Interviewer: The starting design is a nanobody against a DUF5615 domain-containing protein from Planctomycetota. How does it sit?

Target: MRLLADAHISRGMVAFLESLNHDVLHAGALEPRLSDSAVLKLAAEQERVVLTADKDFGELVFRQLQPNSGVVLIRLTAASEAERLALFVRAWPAIERSAPGHFVVVADRTVRRTALP

Starting nanobody: QVQLQESGGGLVMTGGSLRLSCAVSGRISSSAYMAWFRQAPGKEREFVSGMLWSAGFSYSADSVKDRFTISRDKTKNTVYLQMNSLKPEDTAVYYCAAYGLGSYNDNEVRLTFDYWGQGTQVTVSS

Co-folded model of the target and the binder:
């Protein structure tokens, strides 16, 4: 799977995805302060699913109708990064199955998808 | 019908080691997630360690991450929990569980463990 992780996605999540042989581009490694719209545009140009914790991507996709190849929004509420990573790993089979052509929301106990406009 | 059966529990002194086994009867999906939980008397069941069956990626709760290791043997359809440096607070019933995706609708997946073993008692004495 080809992904673009925004700057706030932890190294642990990126390392996990790379251990599964996913192609992960980390936005912070390219440009220190890319806007959400610039992240989405770059991901669309490279046919990457955006991985983000910023709920503002919902506005970009559903109200502004910006072109994209999919978004995975992380809404995990665990206090430590280690706990959030554990939940993300547990959810990954559902995320991977759901992500093509969808906006995916990852919560502590569910993975929900909505078709892209 | 898929069944999970734990074994390897028992009484052990503080500082000792045990290896728990979870034998799985039936087919294990390539998407399966296998985990160990434990429940001490009067406490809620808590996550101990888990792994992706196919990829072998694993992680453990902070309280046990330096002492407990989950592993699996695909040829024996078995998941293991190696428990080292055991402490009295590790005393609990240990459960094997499996996470399956077949019980969700297309737009929402609940992250629910669909299969559970009956548990094996681990008692750590001082």
């Amino acid at each position: 799977m080809r992904l673009l992780a925004d700057a706030h996605i932890s190294r642990g999540m990126v390392a996990f995805l790379e251990s599964l042989n996913h192609d992960v581009l980390h936005a912070g490694a390219l440009e220190p302060r890319l806007s959400d719209s610039a992240v989405l545009k770059l991901a669309a140009e490279q046919e990457r699913v955006v991985l983000t914790a910023d709920k503002d991507f919902g506005e970009l996709v559903f109200r502004q109708l910006q072109p994209n190849s999919g978004v995975v929004l992380i809404r995990l509420t665990a206090a430590s990064e280690a706990e959030r990573l554990a939940l993300f790993v547990r959810a990954w089979p559902a995320i991977e199955r759901s992500a093509p052509g969808h906006f995916v929301v990852v919560a502590d106990r569910t993975v929900r998808r909505t078709a892209l406009p | 019908q898929v069944q999970l059966q734990e074994s390897g529990g028992g009484l052990v002194m503080t500082g000792g080691s045990l290896r728990l086994s979870c034998a799985v009867s039936g087919r294990i999906s390539s998407s399966a997630y296998m985990a160990w939980f434990r429940q001490a008397p009067g406490k809620e069941r808590e996550f101990v360690s888990g792994m992706l069956w196919s990829a072998g990626f694993s992680y453990s709760a902070d309280s046990v991450k330096d002492r407990f290791t989950i592993s699996r043997d695909k040829t024996k359809n078995t998941v293991y929990l190696q428990m080292n440096s055991l402490k009295p607070e590790d005393t609990a019933v240990y459960y094997c569980a499996a996470y399956g995706l077949g019980s969700y609708n297309d737009n929402e997946v609940r992250l629910t463990f669909d299969y559970w073993g009956q548990g094996t008692q681990v008692t750590v004495s001082s």

Designer: Every complex here is a computed model, so structures and binding outcomes alike are predictions. Numbering runs sequentially along each chain. CDR3 lies along a target strand, with N107, V109 and L111 making backbone hydrogen bonds to target R113, V111 and R109, respectively. CDR1, CDR2 and other CDR3 residues cover the neighbouring helices, around target F16 and A86 to R97.

Interviewer: Does Y99L/G102P outperform this baseline?

Designer: It does in the prediction, and becomes the baseline. In CDR3, Y99 only grazes target R90 and A94, whereas L99 rests against R90. Position 102 has no steady contact either way, though proline may stiffen the loop. The credit can't be divided.

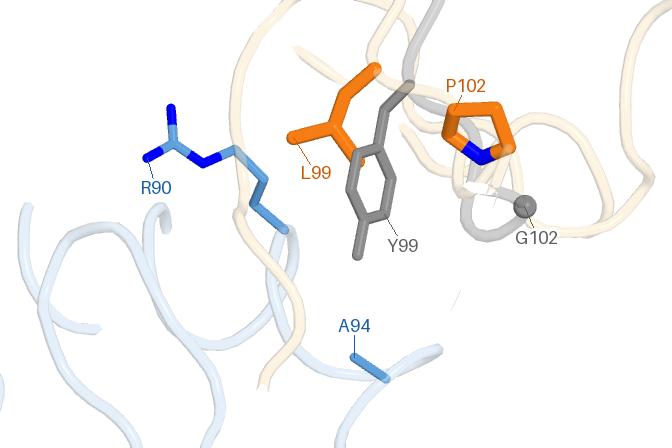
Y99L/G102P near target R90 and A94, with old side chains gray, new ones orange and target residues blue. Here and below, any dashes link polar atoms that lie close in one sampled model; the text counts only contacts that most of the models share.

Interviewer: If we swap in Y104L/L111Y, does the hold change?

Designer: Yes, predicted binding falls sharply, with no reliable placement on the target. In the baseline, Y104 hydrogen-bonds to target S98, which a leucine side chain cannot do. L111 nestles among target A91, R109, T110 and V111, where tyrosine may be too bulky.

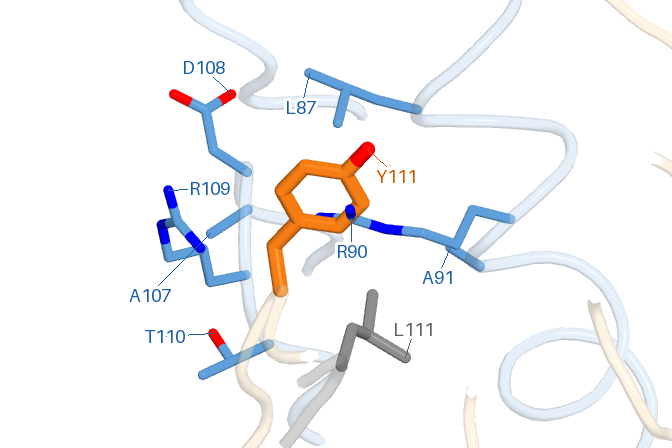
L111Y laid onto the earlier pose, with target R90, A91, R109 and T110.

Interviewer: What's the verdict on Y33K/F57Q/R110G/L111R?

Designer: Very unfavourable, with much weaker predicted binding and no trustworthy pose. Y33 in CDR1 covers target V89 and R90, and F57 in CDR2 covers target F16 and V89. Both rings go, glycine may loosen the pairing strand, and R111 would bring positive charge near target arginines. Any of these could contribute.

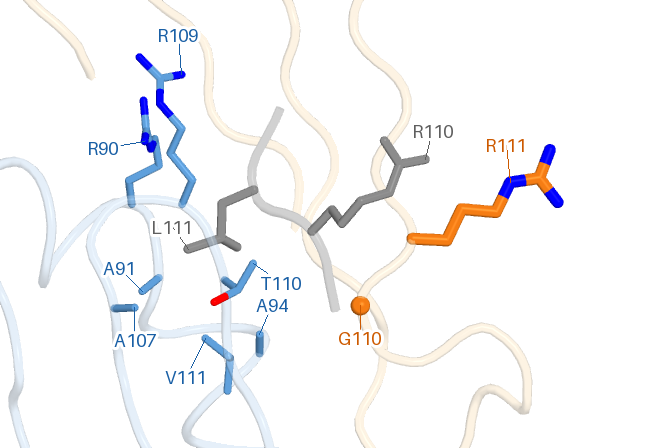
L111R/R110G laid onto the earlier pose, with target R90, A91, R109 and V111.

Interviewer: How does L52V/A55R/N107F affect the favourability of binding?

Designer: It drops steeply in the model, which finds no convincing pose. In CDR2, L52 touches target F16, V89 and P93, and A55 meets target L20. Valine shortens the reach into this hydrophobic patch and arginine adds charge, while N107F puts a bulky ring by target R113. All are plausible costs.

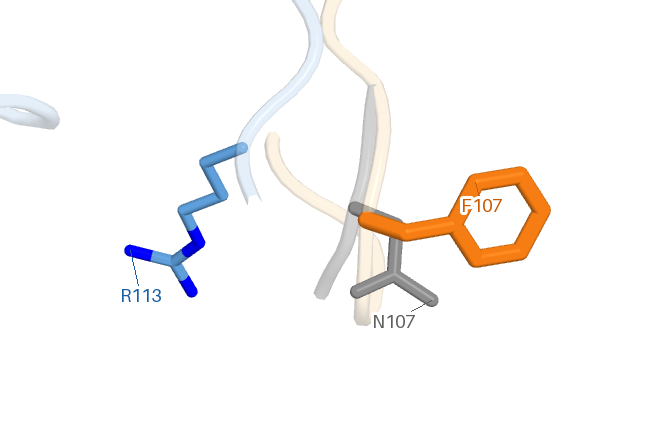
N107F beside target R113.

Interviewer: Is L99I/N107I/V109L/F113M deleterious?

Designer: Yes, severely so in the prediction, and the pose becomes uncertain. L99 and F113 both lean on target R90, while V109 sits against target A94. The replacements are all hydrophobic, so shape may matter as much as greasiness.

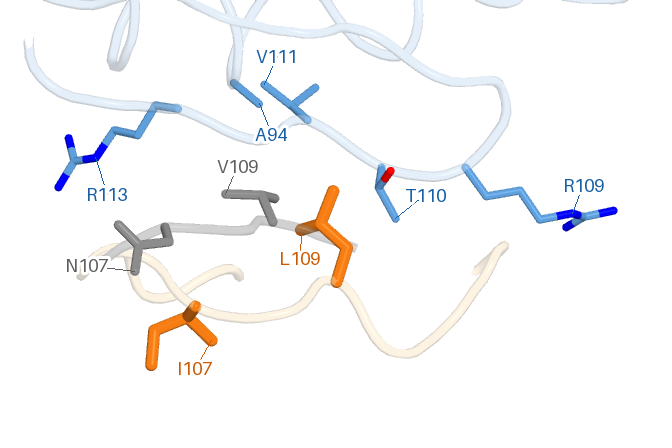
V109L/N107I laid onto the earlier pose, with target A94, V111 and R113.

Interviewer: What does Y33R/F57W/L101V/L111D do to affinity?

Designer: It greatly reduces predicted affinity, leaving no dependable pose. L101 only skims the target helix. Likelier costs are R33 approaching target R90, a larger ring by target F16, or aspartate in the snug site of L111.

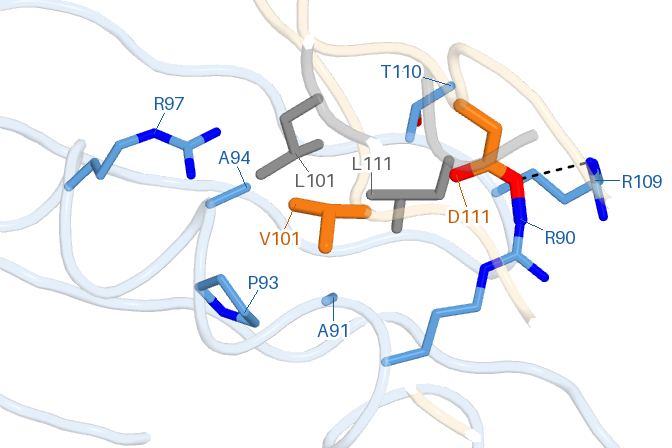
L111D/L101V with target R90, A91, P93, A94 and R97.

Interviewer: Is it correct that F57I/R110F/L111F beats the baseline?

Designer: No, it is predicted to underperform badly, without a settled pose. Binder R110 merely brushes the target, but F57 and L111 both make close contacts. Phenylalanine keeps position 111 hydrophobic yet may not fit, though the other edits cloud that reading.

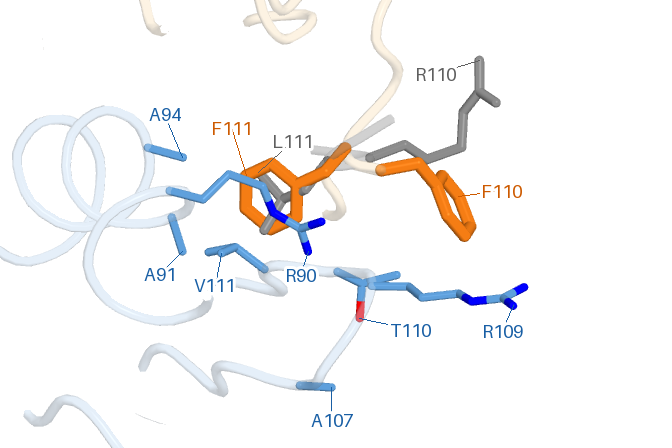
L111F/R110F with target A91, R109, T110 and V111.

Interviewer: Does A55V/D106G/N107D/T112E change the grip?

Designer: Yes, the modelled grip improves, and all these edits join the baseline. D107 keeps the backbone bond to target R113 and adds packing and a salt bridge. E112 pairs with target R109, where threonine had no steady contact. V55 and G106 keep their predecessors' contacts, and P102 now meets target P93, A94 and R97. Matching acids to arginines plausibly helps, though no edit is isolated.

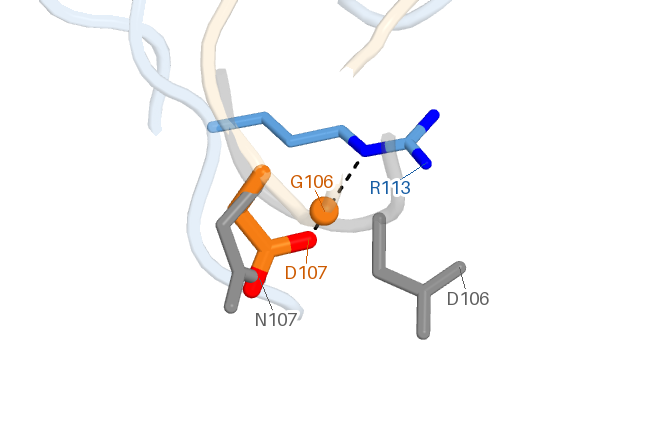
N107D/D106G beside target R113.

Interviewer: And the verdict on Y104F/F113Y?

Designer: Unfavourable, with weaker predicted binding. Without its hydroxyl, F104 loses the hydrogen bonds to target S98 and the A94 backbone, keeping only its contact with target R113. G106 also loses its bond to that arginine, while Y113 rests on target R90 as before. The missing bonds may explain the drop.

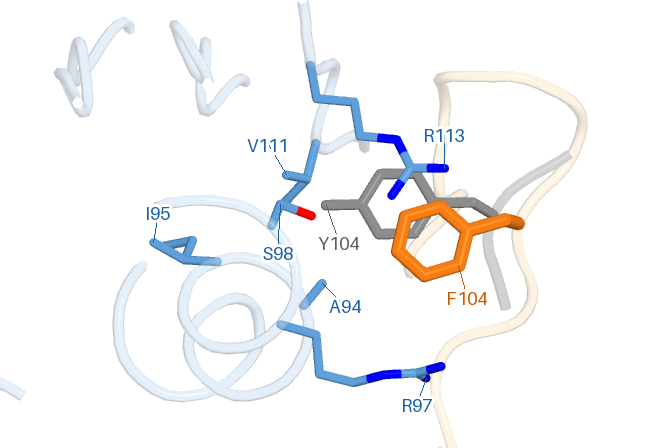
Y104F with target A94, S98 and R113.

Interviewer: How favourable is binding with Y33I/S103T/D107A/L111E?

Designer: Far less so in the model, with no credible pose. S103 hardly reaches target R97, but alanine cannot keep the D107 salt bridge, isoleucine removes the Y33 ring, and glutamate puts charge where L111 packs. Nearby arginines don't seem to make an acid welcome everywhere.

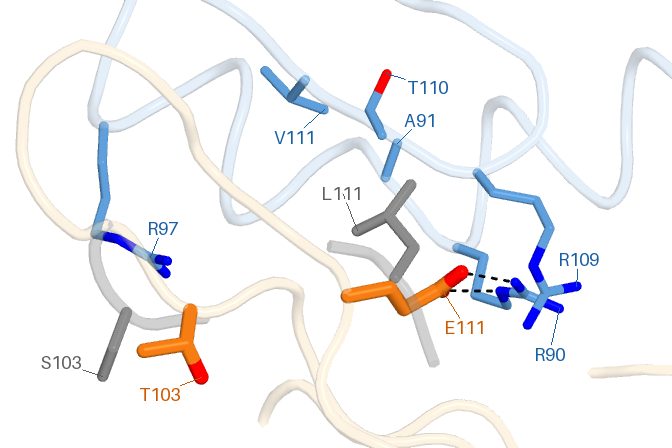
L111E/S103T with target R90, A91, R97 and R109.

Interviewer: Is P102R harmful?

Designer: Yes, predicted binding weakens. Proline lies against target P93 and A94, with a backbone bond to target R97, whereas arginine makes no steady contact. Y104 loses its hydrogen bonds too, suggesting that proline holds this part of the loop in place.

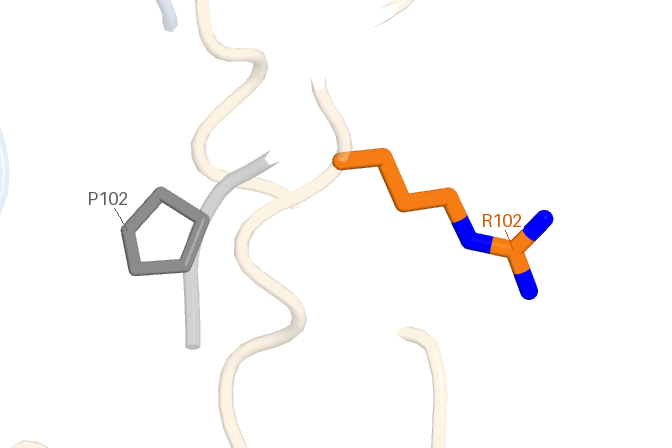
P102R, with the old binder laid onto the new pose and no target residue close enough to draw.

Interviewer: What does F57K/Y104F/F113Y do to affinity?

Designer: It raises predicted affinity, and the baseline takes all three edits. F57K is the only difference from the weaker Y104F/F113Y candidate, so it earns the credit in this setting. Yet lysine makes no steady contact, where F57 touched target F16, S19 and V89. Y33 gains a bond to the target A86 backbone and E108 reaches target R112, while V55 leaves target L20. The binder may settle differently, but the contacts don't clearly explain the gain.

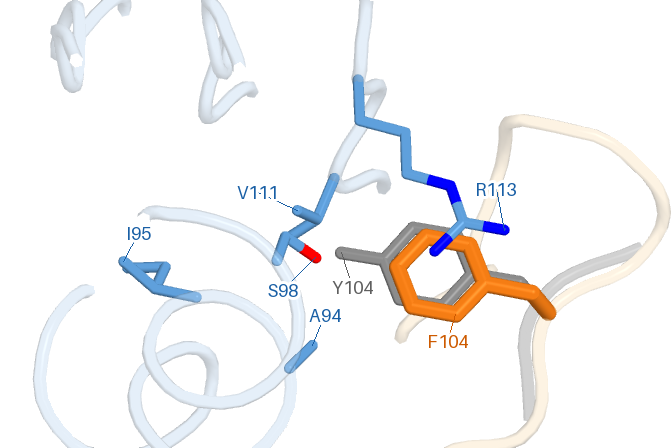
Y104F with target A94, S98, V111 and R113.

Interviewer: Does P102L/D107V/Y113W outperform the baseline?

Designer: No, it is predicted to do far worse, with no reliable pose. It gives up the proline against the target helix and the acid paired with target R113, and enlarges the ring on target R90. Each could hurt.

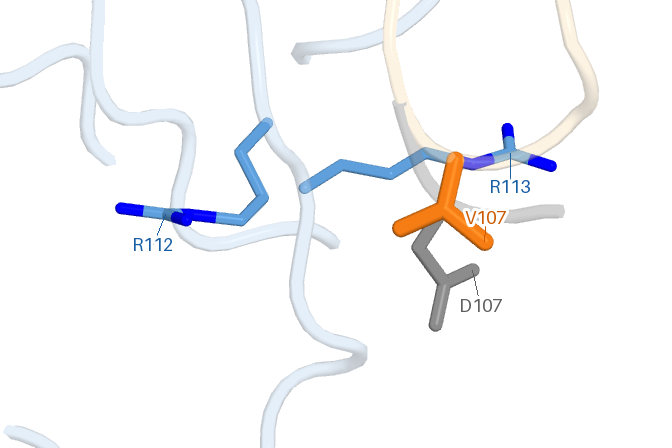
D107V with target R112 and R113.

Interviewer: If we swap in R110N/L111Y, is the hold any different?

Designer: Yes, the modelled hold is much weaker and the placement doubtful. R110 has little target contact to lose, so crowding by tyrosine at 111 is again a suspect, though asparagine could also unsettle the strand.

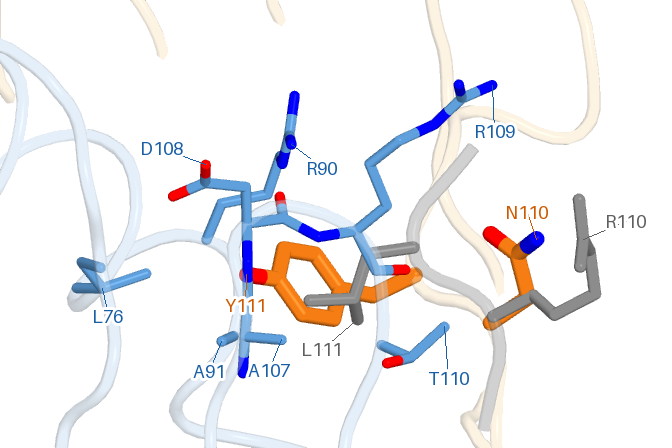
R110N/L111Y with target R90, A91, R109 and T110.

Interviewer: What's the verdict on A32T?

Designer: Favourable: predicted binding improves, and it joins the baseline. Neither residue at this CDR1 position steadily touches the target, so the effect is presumably indirect. V55 regains target L20, P102 packs against target R97 and F104 against target S98, while L52 loses target V89.

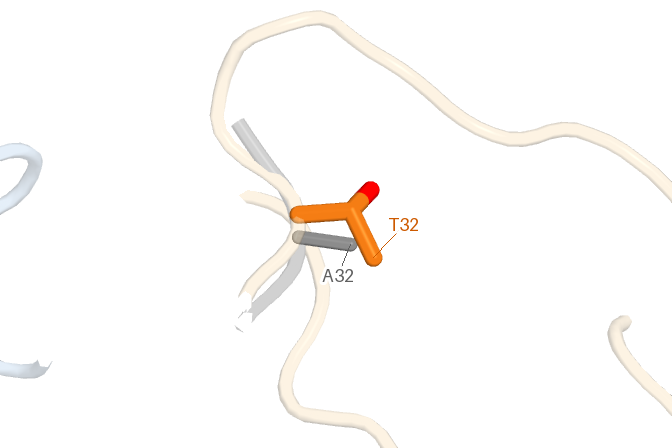
A32T, with no target residue close enough to draw.

Interviewer: How does V109M/R110E affect the favourability of binding?

Designer: It falls a long way in the prediction. M109 keeps valine's contacts with target A94 and V111, and E110 remains peripheral. However, P102 loses its packing on the helix, despite gaining a backbone bond to target R97. The longer methionine may push the loop away, but the charge reversal could matter too.

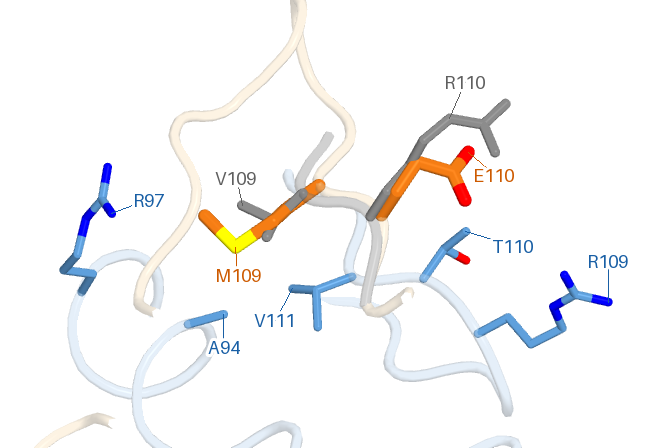
V109M/R110E with target A94, R97, R109, T110 and V111.

Interviewer: Which design comes out best overall?

Designer: The A32T candidate, which is predicted to bind far better than the start and has a confidently modelled interface. It carries A32T/A55V/F57K/Y99L/G102P/Y104F/D106G/N107D/T112E/F113Y.

Final nanobody: QVQLQESGGGLVMTGGSLRLSCAVSGRISSSTYMAWFRQAPGKEREFVSGMLWSVGKSYSADSVKDRFTISRDKTKNTVYLQMNSLKPEDTAVYYCAALGLPSFNGDEVRLEYDYWGQGTQVTVSS

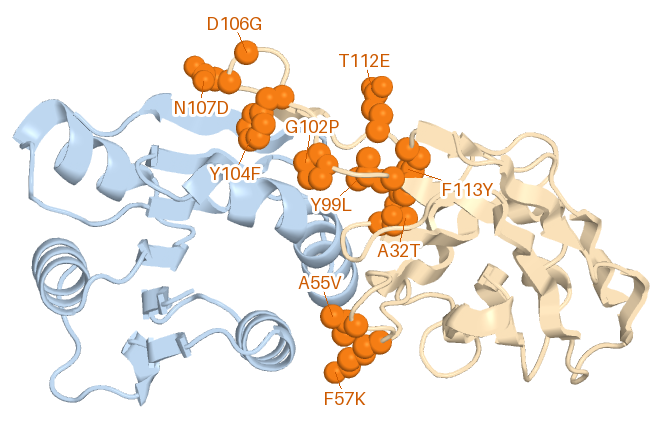
The final complex, with the target pale blue, the binder pale orange and side chains that differ from the start as orange spheres.

Interviewer: So what does this target want from a binder?

Designer: The predictions favour a CDR3 that pairs with the target strand through positions 107, 109 and 111. They favour acids at 107 and 108, facing target R113 and R112, and compact hydrophobic side chains at V109 and L111. Against the helices, they favour L99 and aromatics at 33 and 113 around target R90, proline at 102, a ring at 104, and L52 and V55 by target F16 and L20. T32 and K57 appear to help without steady contacts of their own.

They disfavour arginine at 102. Every candidate that replaces Y33, V109, R110 or L111, or puts a hydrophobic residue at 107, also fares much worse in the models. Those edits always come with others, so the individual blame is uncertain, but the clearest pattern to avoid is bulk or charge at 111.